Fitting a nanobody to 6-carboxy-5,6,7,8-tetrahydropterin synthase

A glutamine on a helix of bacterial 6-carboxy-5,6,7,8-tetrahydropterin synthase reaches out to hydrogen-bond with the backbone of our starting nanobody. Around it lies a mostly helical patch of aromatic and charged residues. Every structure and outcome here is computed, and nothing comes from a binding experiment.

The target sequence: MWIISKEFRFDAAHKLPHHDGKCQRLHGHSFVGKVSIKSDSLKSEGSQVGMVLDYGIIKKYLEPMRDRYLDHHYLNESTGLENPTSEELARWIFNYLKQDGLEGLYSVEIQETCTSSCIYFGEDEA

The starting nanobody: DVQLVESGGGLVQAGGSLRLSCAASGFTFDMYAMYWGRQAPGKGREWVSGISPLSLKIAYASSVKGRFTISRDNAKNTLYLQMNNLKPEDTALYYCVKRKDIGRGFFSIGDDYAYWGQGTQVTVSS

Modelled complex:
């Protein structure tokens, strides 16, 4: 079993309307995200032989989403989330990438600070 | 609020072609995977084709693969289905379909998880 990861960064603003502190008001962060792909096997043929997934393919899914919805955006509006906590952002990003067909998507991690993070593993696809 | 308006259906001879359009409004079109579904007389609804937000993943039902082409124009909020080499068994009411949220897998378009339009009739004569 292998897990590969790709980091990405974005600067964004948000409000957390239900927070009882300063986060109720519009404020910004430099976020670090990490997308992880899991596979029980490596590619056996083609240009990706010996890989879980080419990092360039991961980038192809990440960059349009980051640029359209995350980087330099007001997240409450751009994502439509009422309360864009790190948990809600991790879930939103995971679900967007899953919908767009990113193969083997295992988890999305969001760091809002350098000492804390949230990892979302998705929901059952039954 | 969500509106999905299909057009381009009609009567066509077997072997002919039609191009269906769906004008979408009331949501951020490029955030969602979009789908075509159909319902033949006396049958349940079935999915026909789906396309991810950035067209990076496209899928077809086996019965239409190689004959139908799904596409989207995100600048015009419009979904298309080019149907070539039509057969009498393609006769159905064709629906534009939008997921209610981005949290499901690419193929999860059951009634509880999707908005379906009013449909446009396609009738293929032998």
């Amino acid at each position: 079993m292998w897990i590969i990861s790709k980091e990405f960064r974005f600067d964004a603003a948000h409000k957390l309307p239900h927070h009882d502190g300063k986060c109720q008001r519009l404020h910004g962060h430099s976020f670090v995200g990490k997308v992880s792909i899991k596979s029980d096997s490596l590619k056996s043929e083609g240009s990706q032989v010996g890989m879980v997934l080419d990092y360039g393919i991961i980038k192809k899914y990440l960059e349009p989403m980051r640029d359209r919805y995350l980087d330099h955006h007001y997240l409450n509006e751009s994502t439509g989330l009422e309360n864009p906590t790190s948990e809600e952002l991790a879930r939103w990003i995971f679900n967007y990438l899953k919908q767009d067909g990113l193969e083997g998507l295992y988890s999305v991690e969001i760091q809002e600070t350098c000492t804390s993070s949230c990892i979302y593993f998705g929901e059952d696809e039954a | 609020d969500v509106q999905l308006v299909e057009s381009g259906g009609g009567l066509v001879q077997a072997g002919g072609s039609l191009r269906l359009s769906c004008a979408a409004s009331g949501f951020t079109f490029d955030m969602y995977a979009m789908y075509w579904g159909r319902q033949a007389p006396g049958k349940g609804r079935e999915w026909v084709s789906g396309i991810s937000p950035l067209s990076l993943k496209i899928a077809y039902a086996s019965s239409v693969k190689g004959r139908f082409t799904i596409s989207r124009d995100n600048a015009k909020n419009t979904l298309y289905l080019q149907m070539n080499n039509l057969k009498p068994e393609d006769t159905a009411l064709y629906y534009c379909v939008k997921r209610k949220d981005i949290g499901r897998g690419f193929f999860s378009i059951g009634d509880d998880y999707a908005y379906w339009g009013q449909g446009t009739q396609v009738t293929v004569s032998s």

Numbering runs sequentially along each chain, with no antibody scheme, making that glutamine Q99. Each mutant is built from and compared with the reference, the best design so far.

What do Y32A in CDR1 and I102V and G103N in CDR3 do to the starting binder?

Result: A large predicted loss. In the reference, I102 rests against target W92, N95, Y96 and Q99, while binder Y32 and G103 graze the site. The mutant cannot be placed reliably. Trimming hydrophobic side chains may contribute, but the mutations' effects cannot be separated.

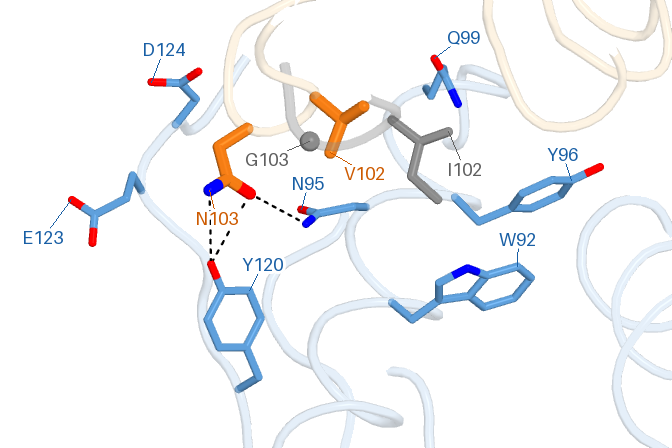
I102V and G103N near target W92, N95, Y96 and Q99, with old side chains gray, new ones orange and target residues blue. Only one of the repeated predictions is pictured each time, with dashes for its possible hydrogen bonds; the description keeps to bonds found in a majority of the models.

How about G105P and D111E, both in CDR3?

Result: Predicted affinity rises, and this becomes the reference. Proline settles against target E125, which glycine only brushed, and may also stiffen the loop. Neither acid at binder position 111 makes a lasting contact.

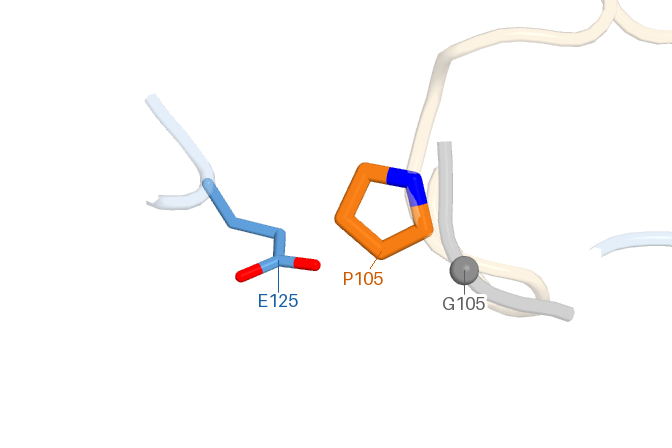
G105P beside target E125.

What happens with A33G and G103D?

Result: The pair is computed to be strongly unfavorable, with no dependable binding pose. Binder A33 had nestled against target Q99 and hydrogen-bonded to it through the backbone. Glycine removes the methyl group and may loosen that backbone, while aspartate adds bulk and charge near target N95.

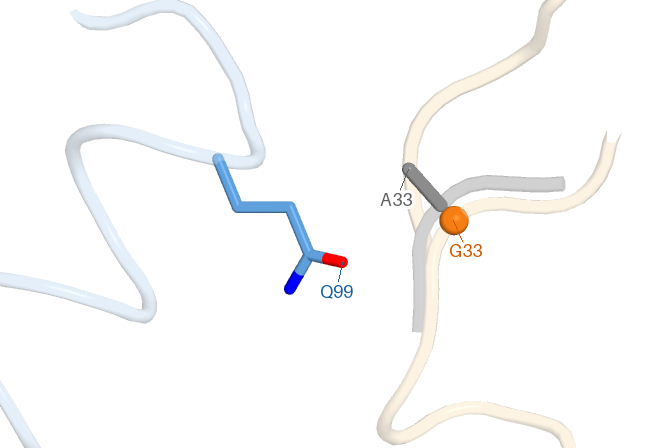
A33G beside target Q99.

How does the binder respond to S52D in CDR2 and R99G in CDR3?

Result: Predicted affinity falls sharply. In the reference, S52 hydrogen-bonds to target D100, and the binder's R99 to the target's Q99. No convincing complex emerges for the mutant, plausibly because the new aspartate would face another negative charge.

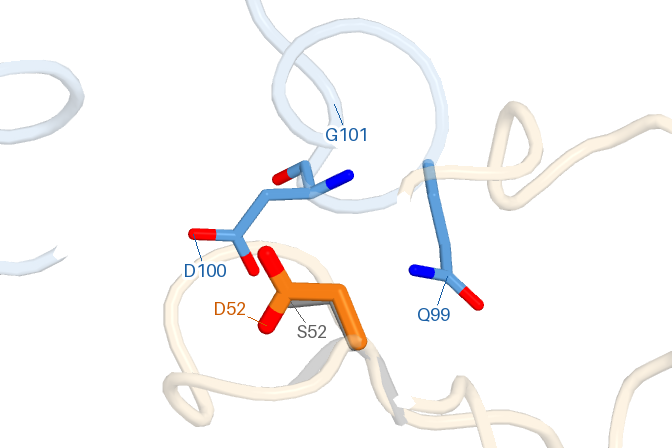
S52D laid onto the reference pose, with target Q99, D100 and G101.

What about L56I in CDR2 with R99D?

Result: This is expected to be a much weaker binder. Isoleucine keeps target Y61 and trades D100 for K60, while aspartate loses the hydrogen bond to target Q99. Binder P105 gains target K98, but binder L54 and K57 let go of target D100 and G101. An added acid may be unwelcome near D100.

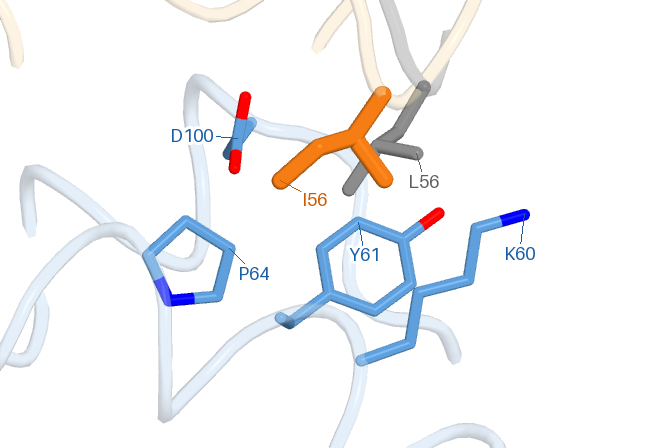
L56I among target K60, Y61, P64 and D100.

Where do D30L in CDR1 and L56F lead?

Result: To a large predicted loss, without a trustworthy pose. Binder D30 had formed a salt bridge with target R68 and a side-chain hydrogen bond with Y69, neither of which leucine can make. Phenylalanine may also crowd the spot where L56 met target Y61 and D100.

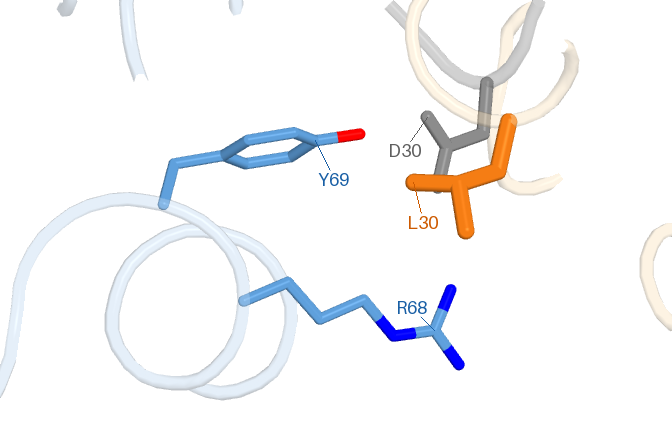
D30L beside target R68 and Y69.

What is the effect of L54N, S55K and I102M?

Result: Predicted affinity is essentially unchanged, so the reference stays. Asparagine gives up leucine's packing against target P64 but adds hydrogen bonds to Y96 and D100, perhaps an even trade. Lysine, like serine, only skims target D100, and the similarly hydrophobic methionine keeps isoleucine's partners.

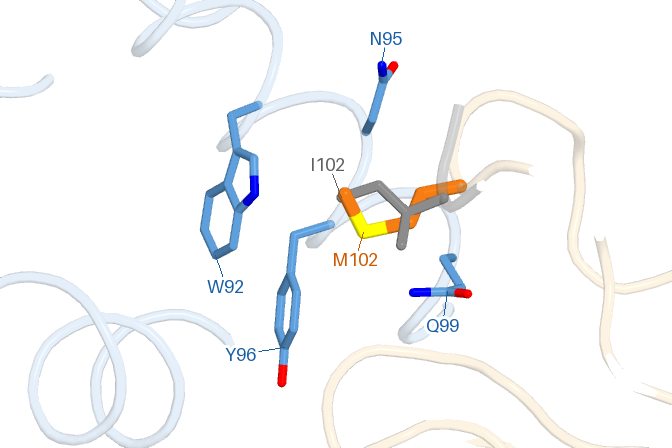
I102M against target W92, N95, Y96 and Q99.

How do D30Q, L56I and K57N fare?

Result: They are computed to be unfavorable. Glutamine reduces the salt bridge with target R68 to a hydrogen bond, which suggests the charge matters. Isoleucine keeps leucine's partners, while asparagine loosens the contact with target G101. Elsewhere, binder M31 loses target Y69 and binder I102 loses target W92, though binder P105 reaches target K98.

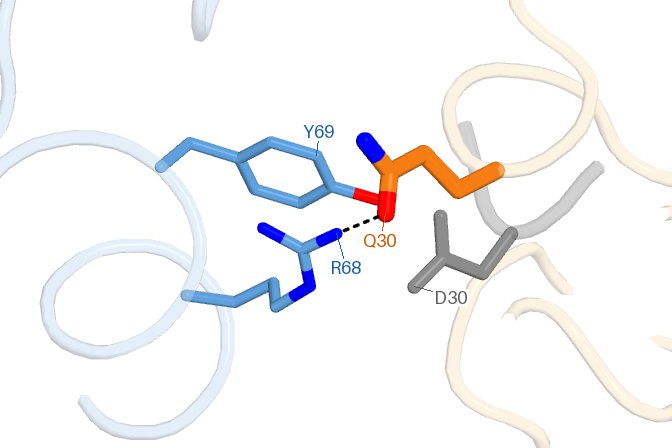
D30Q beside target R68 and Y69.

What comes of M31F, L56I and I102F?

Result: A predicted gain, and all three carry forward. F31 lies across target Y69, S78, T79 and G80, giving up W92 and a backbone hydrogen bond to Y69 but keeping the one to Q99. I56 meets target K60, Y61 and P64, and F102 covers target W92, N95 and Y96. Nearby contacts shift too, with binder L54 gaining target R68 and binder P53 losing target Q99 and D100. The rings probably suit this aromatic surface, although no mutation can take the credit alone.

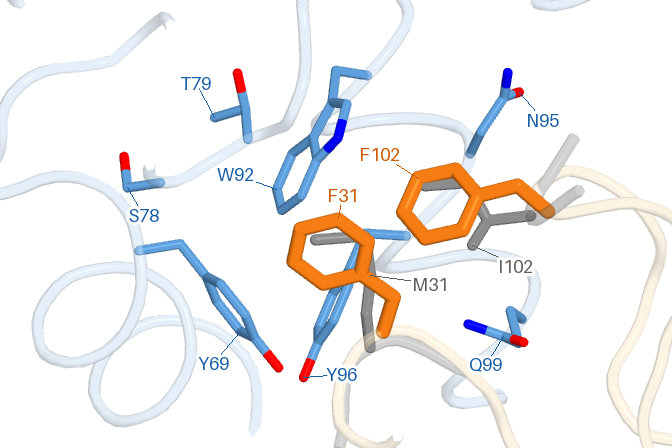
M31F and I102F with target Y69, S78, T79, W92, N95, Y96 and Q99.

What do A33S and I56F bring?

Result: Predicted affinity falls steeply, and the binder's placement becomes uncertain. Serine adds a hydroxyl where alanine sat against target Q99, and phenylalanine puts a ring where isoleucine met target K60, Y61 and P64. Either spot may lack the room.

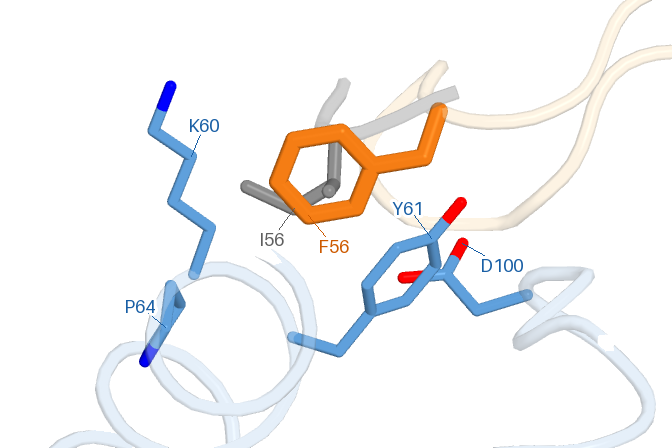
I56F among target K60, Y61, P64 and D100.

And P53I with I56M, both in CDR2?

Result: A much weaker binder is expected, with no reliable pose. Proline had leaned on target Y96 and may have held the loop in shape. Methionine swaps a compact, branched side chain beside target Y61 for a flexible one.

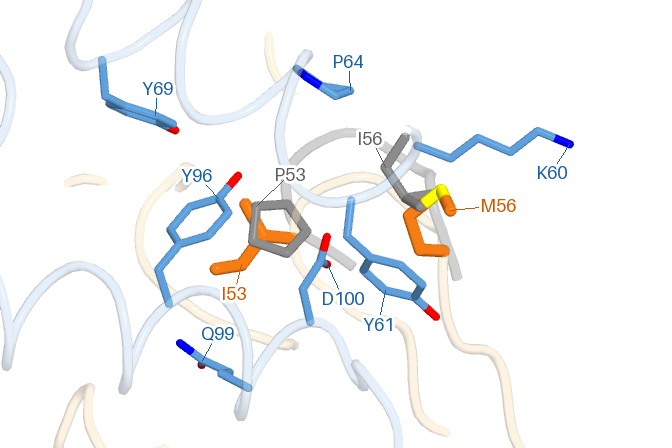
P53I and I56M with target K60, Y61, P64, Y69, Y96, Q99 and D100.

How do R99P and F107G in CDR3 turn out?

Result: The pair is computed to be favorable and joins the reference. Proline loses arginine's hydrogen bond and hardly reaches target Q99, while binder position 107 has no persistent contact before or after. The contacts do not explain the gain, though a change in loop shape might.

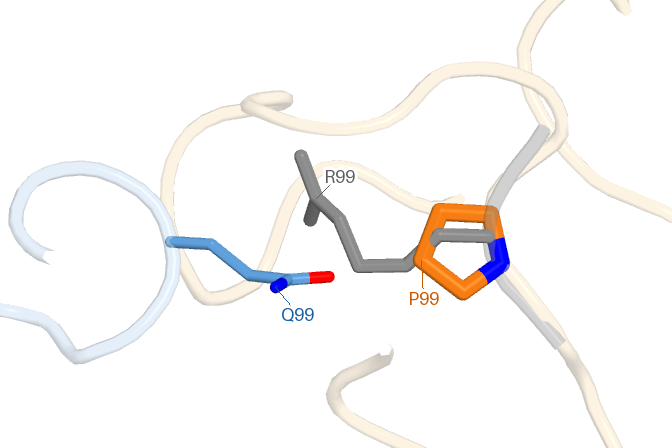
Binder R99P beside target Q99.

What follows from K57G and G103H?

Result: A large predicted loss. Binder position 57 makes only glancing contact either way. Histidine presses against target W92 and N95, but binder I56, F102 and P105 lose target K60, Y96 and K98, respectively. The added bulk may push the binder out of position.

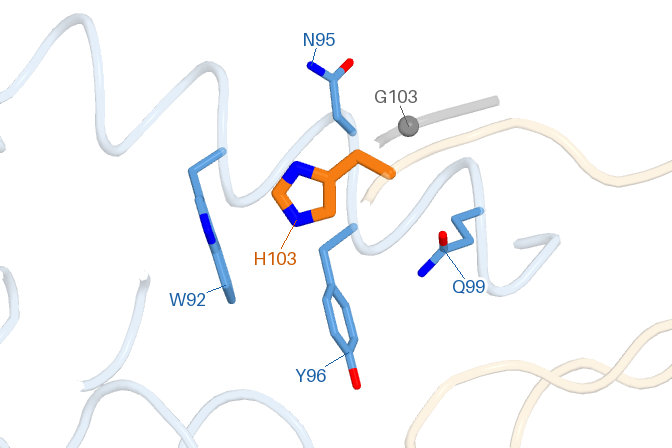
G103H near target W92, N95, Y96 and Q99.

What about S52L, G103K and F106M together?

Result: They are computed to be highly unfavorable, leaving no credible pose. Leucine cannot make serine's hydrogen bond to target D100, and lysine puts a long chain where glycine skirted target N95, K98 and Q99. Binder F106 had touched the target only lightly.

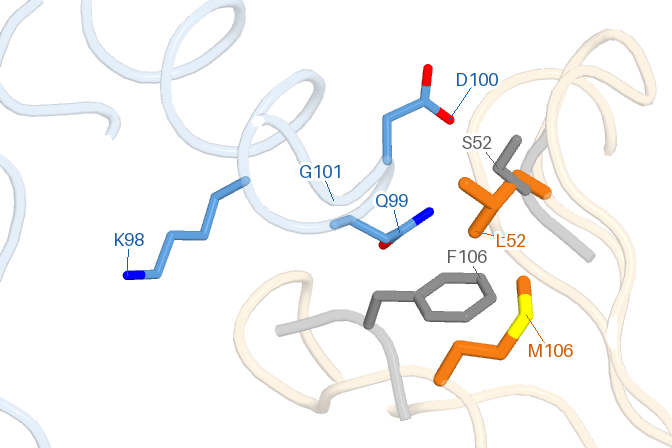
S52L and F106M near target K98, Q99, D100 and G101.

How does the binder take G103A and P105L?

Result: Predicted affinity falls a long way. Alanine gains packing with target N95 and a backbone hydrogen bond to K98, and leucine keeps proline's contact with K98. Binder F102 gains target Q99, while binder L54 loses target Y69. These contacts hardly account for the drop, so the loop may depend on the backbone shapes that glycine and proline allow.

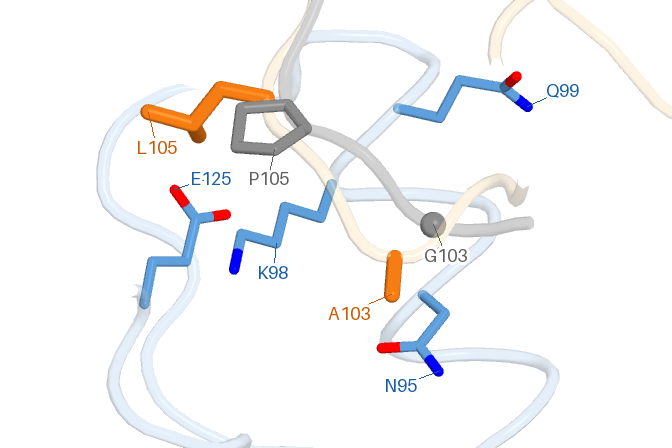
G103A and P105L near target N95, K98, Q99 and E125.

The best design overall carries M31F, L56I, R99P, I102F, G105P, F107G and D111E. It has a confidently modelled interface and is expected to be a much stronger binder than the starting nanobody.

Its sequence: DVQLVESGGGLVQAGGSLRLSCAASGFTFDFYAMYWGRQAPGKGREWVSGISPLSIKIAYASSVKGRFTISRDNAKNTLYLQMNNLKPEDTALYYCVKPKDFGRPFGSIGEDYAYWGQGTQVTVSS

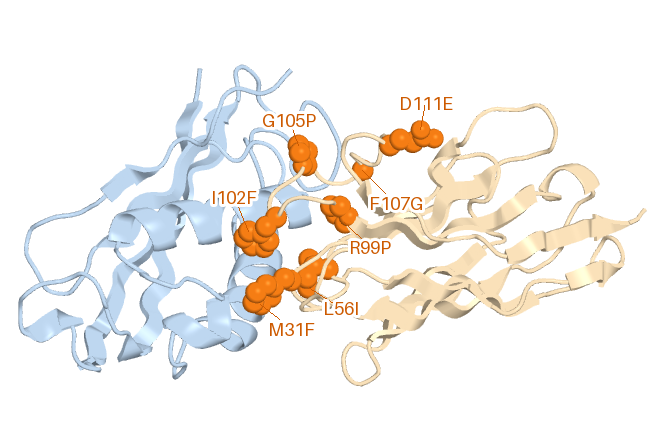
The final complex, with the target pale blue, the binder pale orange and side chains that differ from the start as orange spheres.

So what does this target want? Mutations always come in groups here, so lessons about single positions are inferences. For polar anchors, the predictions favor an aspartate at binder position 30 facing target R68, a serine at 52 facing target D100, and a small alanine at 33, whose backbone joins that of binder F31 in holding target Q99.

Around these they favor hydrophobic packing: phenylalanine at 31 on target Y69, S78 and T79, phenylalanine at 102 on target W92, N95 and Y96, and isoleucine at 56 on target K60, Y61 and P64. Binder prolines at 53 and 105 rest on target Y96 and K98. Binder L54 packs against target P64, R68 and Y69, though asparagine there appears tolerable.

The predictions argue against removing the charge at binder position 30, or placing an acid at 52 or 99, a bulky residue at 52, or an aromatic ring at 56. They also favor leaving binder G103 alone, since every mutant that gives it a side chain shows a large predicted loss.